The target is an ABM domain-containing protein of bacterial origin, and the binder is a nanobody. The site poses a mixed chemical problem. One part is helical and offers a nonpolar patch flanked by charged and polar side chains. The other is a strand that presents backbone hydrogen-bonding groups alongside aromatic and acidic side chains. A binder has to cover the first without burying unpaired charge and pair with the second without crowding it. Every effect on binding described here comes from computed structures and a computed ranking; none has been measured in a laboratory.

Target sequence: MSIGRVTVLEFQSPEDVDAAEAYYEKIRDQAFPTLELVLNIRTGPTSLMSIATYPSYDAAARNLPARQVFQKEVRARVTDTFYHEGDITYFFQNAVPVVEKERQP

Starting nanobody sequence: QVQLVETGGGLVQAGGSLRLSCAASGNISRIHMMGWFRQAPGKQRELVAAIYHSGSIYYADSVKGRFTISRDNTKGSVYLQMNSLKPEDTAVYYCAAEAYEGSNQLTEYWGRGTQVTVSS

In silico complex, binder last:
């Protein structure tokens, strides 16, 4: 059963949120190979909530060393942190929205 | 605040055994997970074994059947019994824990590591 990891970060500035997300995108596939899905929600100008899913608690735990590296890299940008994880007991996603066939030419 | 302290590392011949212990320097309540990671020279730190609050246990494939993780519920200590040691088990072994503090803040704790060296 998949599990969810909740991360809430408060940043020094809105630009720091952008920088942290850009860094995450850069390293995501290498650092977090067991990741299934991640959603980032900007809950305020300097506030970010991230929800990441993994197949199991051990799959998430295998990434703990890489998560520690990420946390150190963004530490200067962050003023407060909150982490939590637990079972995903409900999940629903509608059909994938119509894919734009005429993407920017 | 709370620190994890590993003991029991050392030098041992292939086929031998070692028992690692990990104790917290203070009180850790609401432990979600305790476990062991290891890092060999030039390699990334990897999860070896973990015990979760539920009682569920994980072992890496490379150590299944040879290593046994256990927990002393009274003291909050975790142990790793390592049998049939191989040279490839040579690494620094780190104790790690995740525990909920305050208003459900999941906090990570790491030890400084203990060297395990398995000679052939």
């Amino acid at each position: 059963m998949s599990i969810g990891r909740v991360t809430v970060l408060e940043f020094q500035s809105p630009e720091d949120v952008d920088a942290a997300e850009a860094y995450y995108e850069k390293i995501r596939d290498q650092a977090f190979p067991t990741l299934e899905l991640v959603l980032n929600i900007r809950t305020g100008p300097t506030s970010l909530m991230s929800i990441a899913t993994y197949p199991s608690y051990d799959a998430a735990a295998r990434n703990l060393p890489a998560r520690q590296v990420f946390q150190k890299e963004v530490r200067a940008r962050v003023t407060d942190t909150f982490y939590h994880e637990g079972d995903i007991t409900y999940f629903f996603q509608n059909a994938v929205p119509v894919v734009e066939k005429e993407r920017q030419p | 605040q709370v620190q994890l302290v590993e003991t029991g590392g050392g030098l041992v011949q292939a086929g031998g055994s070692l028992r690692l212990s990990c104790a917290a320097s203070g009180n850790i309540s609401r432990i979600h997970m305790m476990g062991w990671f290891r890092q060999a020279p030039g390699k990334q730190r990897e999860l070896v074994a973990a015990i979760y609050h539920s009682g569920s246990i994980y072992y890496a494939d490379s150590v299944k059947g040879r290593f046994t993780i256990s927990r002393d519920n009274t003291k909050g200590s975790v142990y790793l019994q390592m049998n049939s040691l191989k040279p490839e088990d040579t690494a620094v072994y780190y104790c790690a824990a995740e525990a909920y503090e305050g208003s459900n803040q999941l906090t990570e704790y790491w030890g400084r590591g203990t060297q395990v060296t398995v000679s052939s």

Residues are numbered sequentially along each chain, not by an antibody scheme. On the target, the nonpolar patch comprises Ala61, Leu64 and Pro65, with Tyr57, Asp58, Arg62 and Arg67 around it; the strand runs from Thr81 to Glu85. In the starting model, the binder's framework residues Phe37, Leu47 and Trp110 cover the patch, CDR1 and CDR2 reach Tyr57 and Asp58, and CDR3 lies along the strand. Each variant below is compared with the parent sequence, meaning the best design up to that point.

### Variant 1: I57T and Q105S

Together, the mutations I57T and Q105S appear beneficial to binding in the prediction, and both enter the parent sequence. Residue 57, in CDR2, has no steady contact with the target before or after. In CDR3, the Gln105 side chain hydrogen-bonds to the backbone of target Thr81 and Tyr83 and rests on Phe82; Ser105 keeps only the Tyr83 bond and the Phe82 contact. The contacts alone therefore do not explain the gain, though a smaller polar side chain may simply fit more easily here.

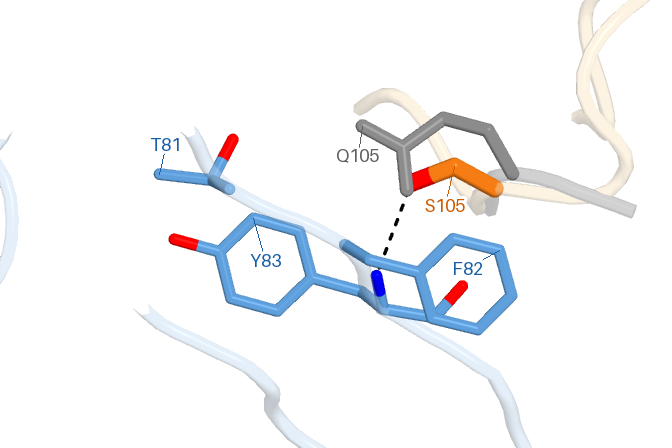
Close-up of Q105S near target Thr81, Phe82 and Tyr83, with the old side chain in gray, the new one in orange and the target's residues in blue. Each close-up shows one of several predicted models, with close polar atoms joined by dashes; the text counts only contacts that most of the models share.

### Variant 2: L106H and E108N

Bearing the L106H and E108N substitutions, the binder is predicted to bind the target far less strongly, and the parent sequence stands. Both residues are in CDR3. Leu106 pairs backbone to backbone with target Tyr83 and covers Tyr83, His84 and Glu85, while Glu108 touches Leu64 and forms a salt bridge with Arg67. The variant's own pose is too uncertain to read. A plausible reason is that a nonpolar contact and a charge pair are both given up.

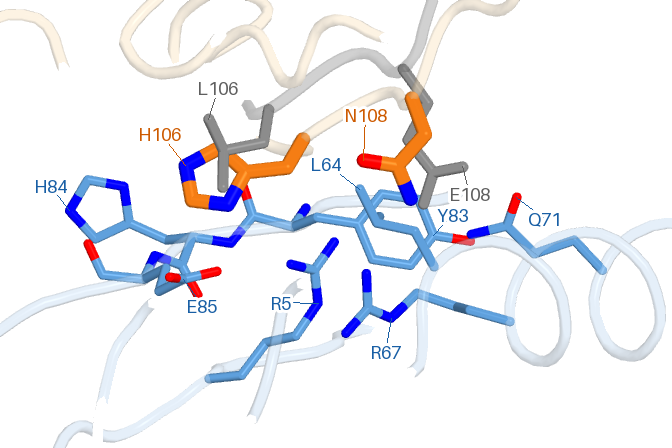
Close-up of L106H and E108N, laid onto the earlier design's pose, near target Leu64, Arg67, Tyr83, His84 and Glu85.

### Variant 3: N104G and S105Q

With regard to N104G and S105Q, this binder is predicted to hold the target much more loosely, so neither mutation is kept. In the parent sequence, the backbone of CDR3 residue Asn104 hydrogen-bonds to target His84, and the Ser105 side chain bonds to the backbone of Tyr83. Gly104 makes only marginal contact, and Gln105 still lies against Phe82 but without the Tyr83 bond. Glycine's extra flexibility may contribute, but the pair cannot be separated.

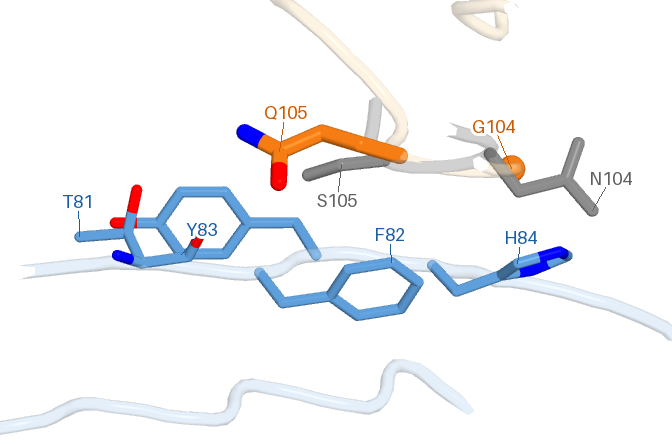
Close-up of N104G and S105Q near target Thr81, Phe82, Tyr83 and His84.

### Variant 4: H32Y and Y58N

For the pair H32Y and Y58N, the predicted affinity is flagged down by a wide margin, and the parent sequence is unchanged. His32, in CDR1, rests on target Tyr57 and hydrogen-bonds to Glu85. Tyr58, in CDR2, covers Asp58 and hydrogen-bonds to Arg62. No dependable pose emerges for the variant. Asparagine is smaller than tyrosine and lacks its ring, which may leave the Asp58 region poorly covered, but the share due to each mutation is unknown.

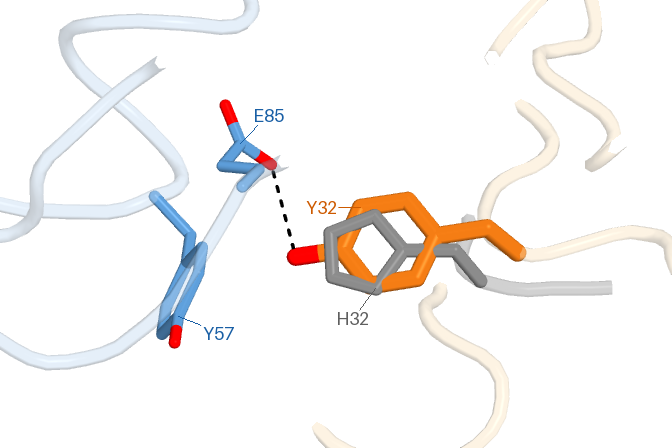
Close-up of H32Y near target Tyr57 and Glu85.

### Variant 5: M33S and L106M

As for M33S and L106M, the binder ends up binding worse in the prediction, and both are dropped. Met33, in CDR1, grazes target Ala61 and Leu64; Ser33 has no steady contact. Met106 reproduces every contact of Leu106, including the backbone pairing with Tyr83. Elsewhere, Tyr52 and Tyr58 lose hydrogen bonds to the Tyr57 backbone and to Arg62, and Trp110 loses Pro65. A small polar residue facing a nonpolar patch is a plausible part of the cost.

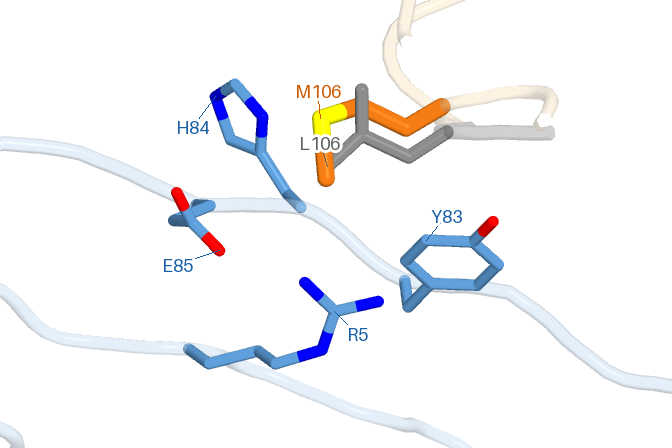
Close-up of L106M near target Arg5, Tyr83, His84 and Glu85.

### Variant 6: Y100R and S105V

The mutations Y100R and S105V appear strongly detrimental to binding in the prediction, and the parent sequence is retained. In CDR3, Tyr100 lies against target His84, hydrogen-bonds to it, and also bonds to the backbone of Glu85. Ser105 contacts Phe82 and the Tyr83 backbone. The variant yields no trustworthy placement for either new residue. Valine cannot replace serine's side-chain hydrogen bond, and arginine lacks tyrosine's ring; either loss could matter.

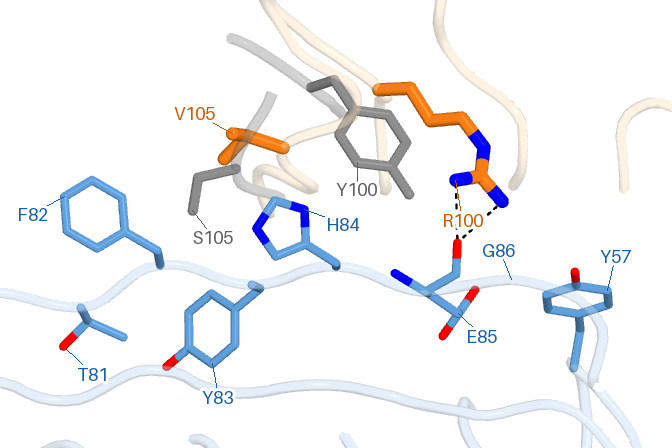
Close-up of Y100R and S105V near target Phe82, Tyr83, His84 and Glu85.

### Variant 7: H32Y and E98L

Bearing the H32Y and E98L substitutions, the binder is predicted to bind the target more strongly, and both join the parent sequence. Tyr32 keeps the hydrogen bond to target Glu85 and now rests on that residue instead of Tyr57. In CDR3, Glu98 forms a salt bridge with Arg5 but sits near the like-charged Glu85; Leu98 gives up the bridge and covers Leu64 and Tyr83. Removing that repulsion while adding nonpolar contact plausibly helps, although the two mutations are not tested apart.

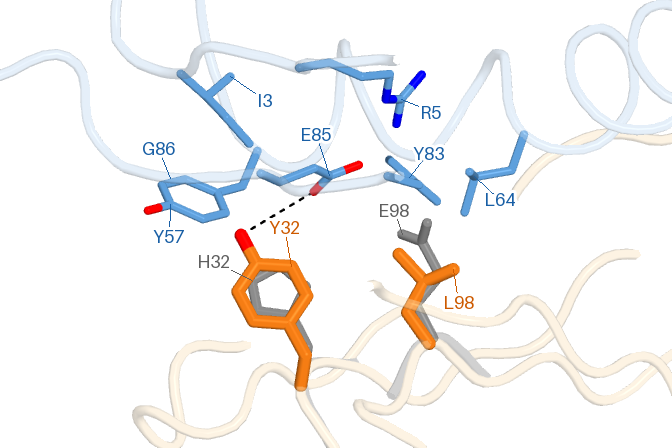
Close-up of H32Y and E98L near target Arg5, Tyr57, Leu64, Tyr83 and Glu85.

### Variant 8: Y100W and L106A

With Y100W and L106A in place, this binder is predicted to hold the target far more loosely, and the parent sequence stands. Tyr100 hydrogen-bonds to target His84 and lies against it; Leu106 covers Tyr83, His84 and Glu85 beside its backbone pairing. The altered loop cannot be positioned reliably. Alanine offers much less nonpolar surface than leucine, and tryptophan is bulkier than tyrosine and has no hydroxyl, so either change may contribute.

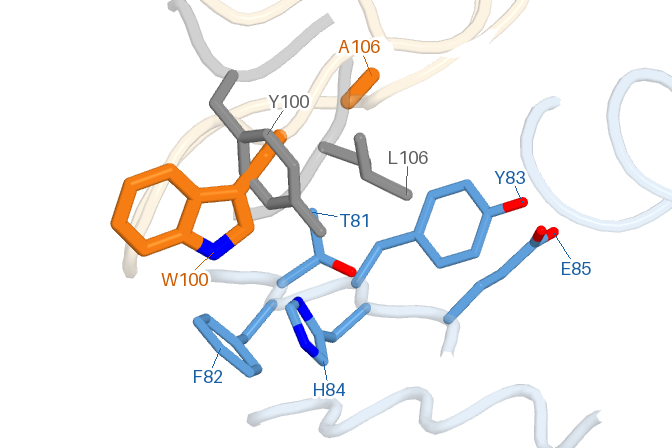
Close-up of Y100W and L106A, laid onto the earlier design's pose, near target Tyr83, His84 and Glu85.

### Variant 9: Y58H and S105I

For Y58H and S105I, the computed affinity flag again reads sharply down, and neither mutation is carried forward. Tyr58 now covers both target Tyr57 and Asp58, while Ser105 keeps its contacts with Phe82 and the Tyr83 backbone. The model gives no pose firm enough to show what replaces them. Isoleucine is bulkier than serine and cannot form its side-chain hydrogen bond, a likely handicap beside the strand, though Y58H may also be costly.

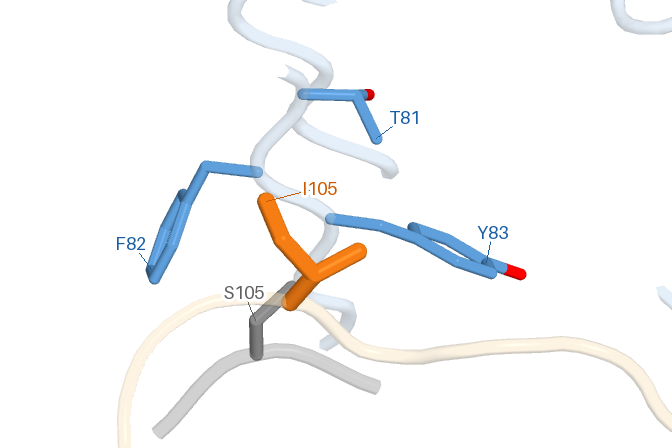
Close-up of S105I, laid onto the earlier design's pose, near target Thr81, Phe82 and Tyr83.

### Variant 10: Y32R and M33F

As for Y32R and M33F, the binder ends up binding worse in the prediction, and the parent sequence keeps Tyr32 and Met33. Arg32 hydrogen-bonds to target Tyr57 but abandons Glu85, despite the opposite charge. Phe33 gains full contact with Ala61 and Leu64, where Met33 only grazes Leu64. The loss of the Glu85 contact may outweigh what the phenylalanine adds, an inference that the pairing leaves open.

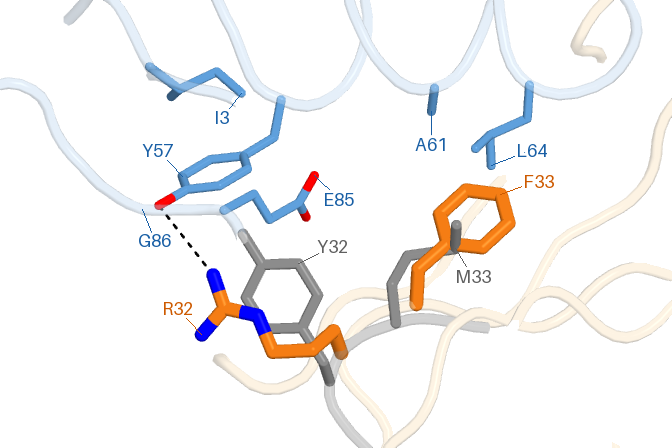
Close-up of Y32R and M33F near target Tyr57, Ala61, Leu64 and Glu85.

### Variant 11: N104D and S105N

The mutations N104D and S105N appear severely detrimental to binding in the prediction, so both are set aside. Asn104 touches target Phe82, and its backbone hydrogen-bonds to His84; Ser105 contacts Phe82 and the Tyr83 backbone. Neither replacement is placed with any certainty. Aspartate brings a negative charge into a loop that already runs close to Glu85, which may be unfavorable, but the polar S105N could be equally responsible.

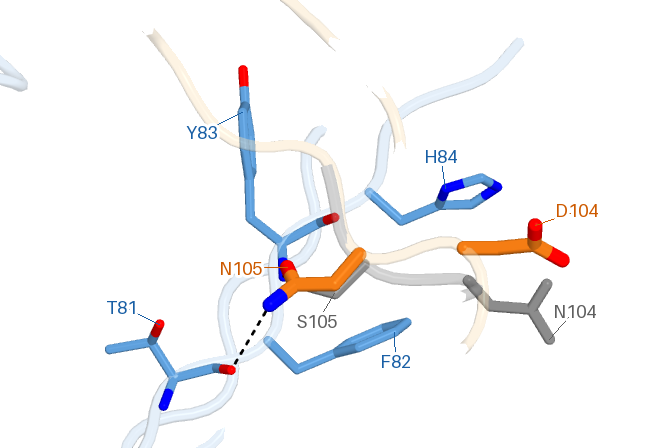
Close-up of N104D and S105N near target Phe82, Tyr83 and His84.

### Variant 12: Y32H and S105Q

Bearing the Y32H and S105Q substitutions, the binder is predicted to bind the target far less strongly, and the parent sequence remains. His32 keeps the hydrogen bond to target Glu85 and regains contact with Tyr57. Gln105 touches Phe82 but loses the bond to the Tyr83 backbone, and Tyr100 loses its bond to His84. Those lost hydrogen bonds are a reasonable explanation, yet the contacts do not fully account for so large a drop.

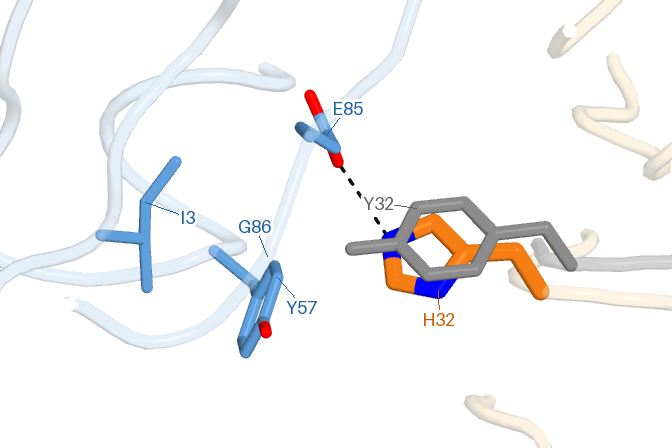
Close-up of Y32H near target Tyr57 and Glu85.

### Variant 13: L98M and Y100L

With L98M and Y100L, this binder is predicted to grip the target much more loosely, and neither mutation is adopted. Leu98 covers target Leu64 and Tyr83, and Tyr100 both touches and hydrogen-bonds to His84. The variant's interface is not resolved with confidence. Methionine is a fairly conservative replacement, whereas leucine removes both the ring and the hydroxyl of Tyr100, so the second change is the likelier burden, though this is not isolated.

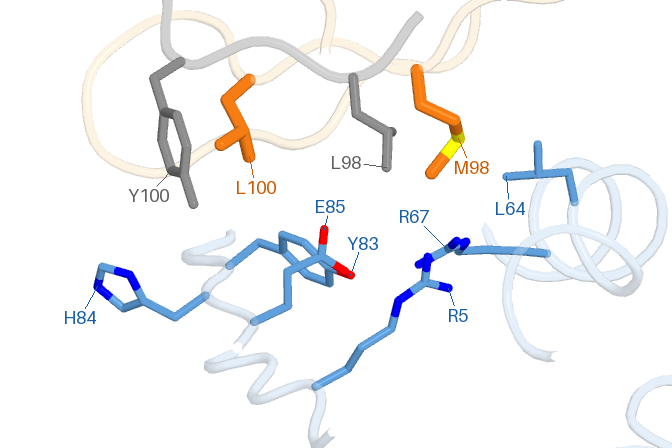
Close-up of L98M and Y100L near target Leu64, Tyr83, His84 and Glu85.

### Variant 14: M33F and Y52W

For M33F and Y52W, the predicted affinity flag is up, and both mutations enter the parent sequence. Phe33 covers target Ala61 and Leu64, which Met33 hardly reaches. In CDR2, Tyr52 hydrogen-bonds to the Tyr57 backbone and rests on Tyr57; Trp52 gives up that bond but spans Tyr57 and Asp58. Greater aromatic surface against the helix plausibly outweighs the lost hydrogen bond, with credit shared between the two.

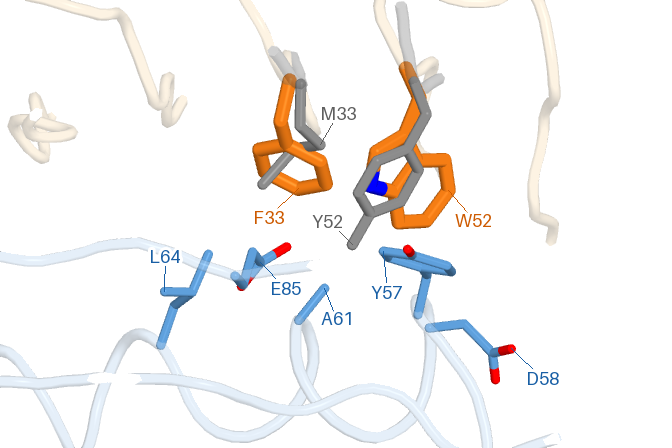
Close-up of M33F and Y52W near target Tyr57, Asp58, Ala61 and Leu64.

### Variant 15: S56T and E108D

As for S56T and E108D, the binder ends up binding about as well as before in the prediction, and the parent sequence is left as it is. Residue 56, in CDR2, has no steady contact in either form. Glu108 touches target Leu64 and bridges to Arg67; the shorter Asp108 loses both and only brushes Gln68. The salt bridge may therefore contribute little to the predicted binding.

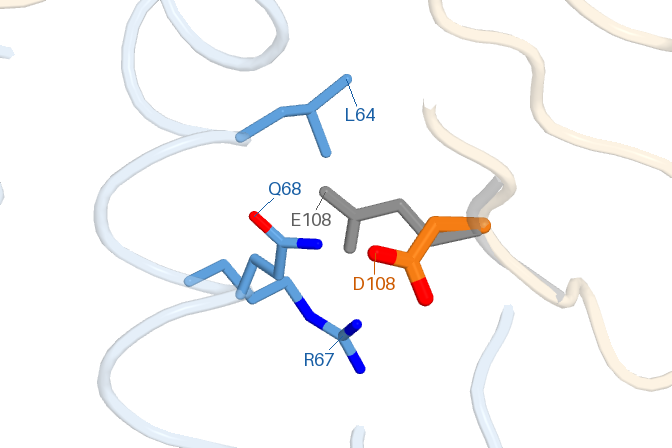
Close-up of E108D near target Leu64, Arg67 and Gln68.

### Variant 16: Y32L and S105A

The mutations Y32L and S105A appear highly detrimental to binding in the prediction, and both are rejected. Tyr32 rests on target Glu85 and hydrogen-bonds to it; Leu32 makes no steady contact at all. Ala105 still touches Phe82 but loses the side-chain bond to the Tyr83 backbone. Both replacements remove a hydroxyl group and a hydrogen bond with it, which is the simplest reading of the drop.

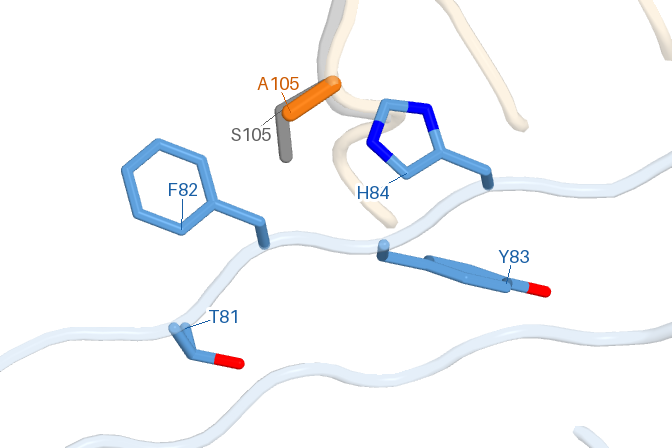
Close-up of S105A near target Phe82, Tyr83 and His84.

### Variant 17: S54N and N104H

Bearing the S54N and N104H substitutions, the binder is predicted to bind the target with essentially unchanged strength, and the parent sequence is not updated. Ser54, in CDR2, has no steady contact, whereas Asn54 touches and hydrogen-bonds to target Tyr57. His104 loses the backbone hydrogen bond to His84 and lies only loosely near the strand. The gain in CDR2 may offset the loss in CDR3, but the pair does not prove it.

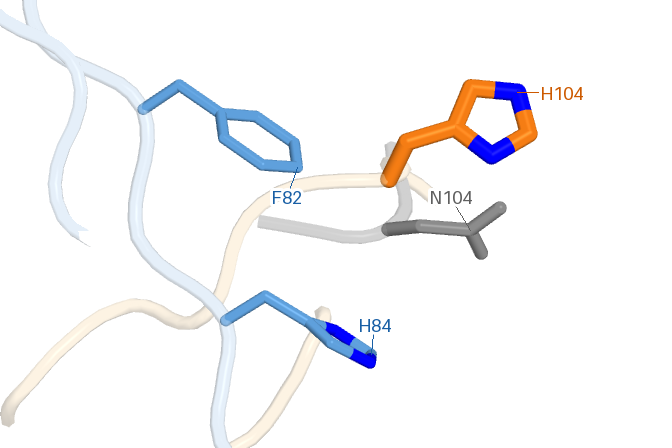
Close-up of N104H near target Phe82 and His84.

### Variant 18: S105T and E108L

With S105T and E108L, this binder is predicted to hold the target much as the parent sequence does, so neither change is carried forward. Thr105 retains the contact with target Phe82 and the bond to the Tyr83 backbone, as expected from its shared hydroxyl. Leu108 gives up the Arg67 salt bridge but covers Leu64 and Gln68, while Trp110 exchanges Leu64 for a hydrogen bond to Gln68.

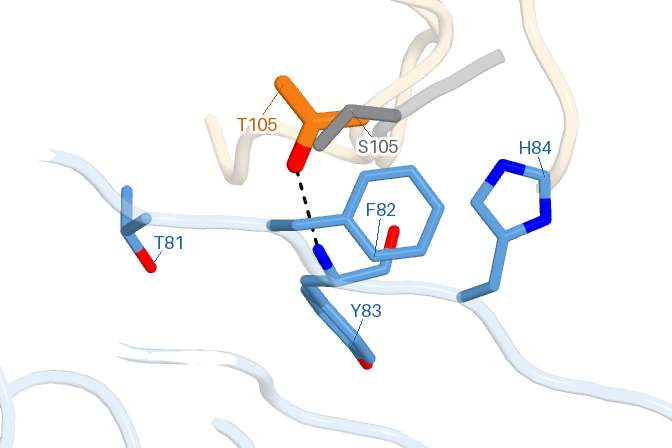
Close-up of S105T near target Thr81, Phe82, Tyr83 and His84.

### Variant 19: W52Y and E108L

For W52Y and E108L, the computed affinity flag is far down, and the parent sequence stands. Trp52 covers target Tyr57 and Asp58, and Glu108 touches Leu64 and bridges to Arg67; the variant's pose is too uncertain to compare. Since E108L also occurs in the preceding variant without a clear penalty, suspicion falls on W52Y and its smaller aromatic surface, though that variant also carries S105T.

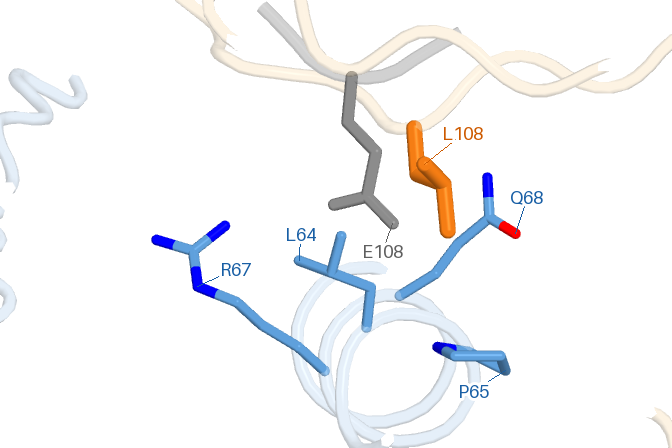
Close-up of E108L near target Leu64, Pro65, Arg67 and Gln68.

### The final design

The best design is the parent sequence reached at variant 14. It carries H32Y, M33F, Y52W, I57T, E98L and Q105S, and is predicted to bind far better than the starting nanobody.

Final nanobody sequence: QVQLVETGGGLVQAGGSLRLSCAASGNISRIYFMGWFRQAPGKQRELVAAIWHSGSTYYADSVKGRFTISRDNTKGSVYLQMNSLKPEDTAVYYCAALAYEGSNSLTEYWGRGTQVTVSS

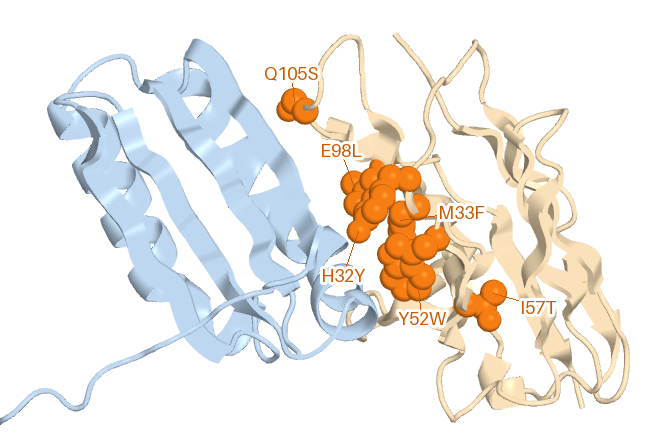
The whole final complex, with the target in pale blue, the binder in pale orange and the side chains that differ from the start shown as orange spheres.

### What this site asks of a binder

Against the helix, the predictions favor broad nonpolar and aromatic cover. Phe33 and Leu98 meet Leu64, Trp52 spans Tyr57 and Asp58, and framework residues Phe37, Leu47 and Trp110 complete the surface, although the framework is never varied. Serine at 33 and glutamate at 98 look less suitable, each judged only in a pair. Tyr58 is best kept: both variants that replace it fall far, but always with a second change.

Along the strand, position 105 gives the most consistent lesson. It favors a small side chain with a hydroxyl: serine works, threonine is tolerated, and every variant with glutamine, alanine, asparagine, valine or isoleucine in place of serine drops sharply, though each carries a partner mutation. Tyr100 should stay, as arginine, tryptophan and leucine all coincide with large losses. Leucine is the safest choice at 106, where even the contact-preserving methionine appears in a weaker variant. At 104, asparagine is sound and histidine may be tolerated, while glycine and aspartate accompany large drops.

Tyrosine at 32 suits Glu85, with arginine, leucine and a return to histidine all found in weaker variants. Position 108 is more forgiving: aspartate and leucine can each leave the prediction about level, so its salt bridge to Arg67 seems dispensable. Overall, the predictions favor aromatic cover on the helix, a compact hydroxyl beside the strand, and no added negative charge near Glu85.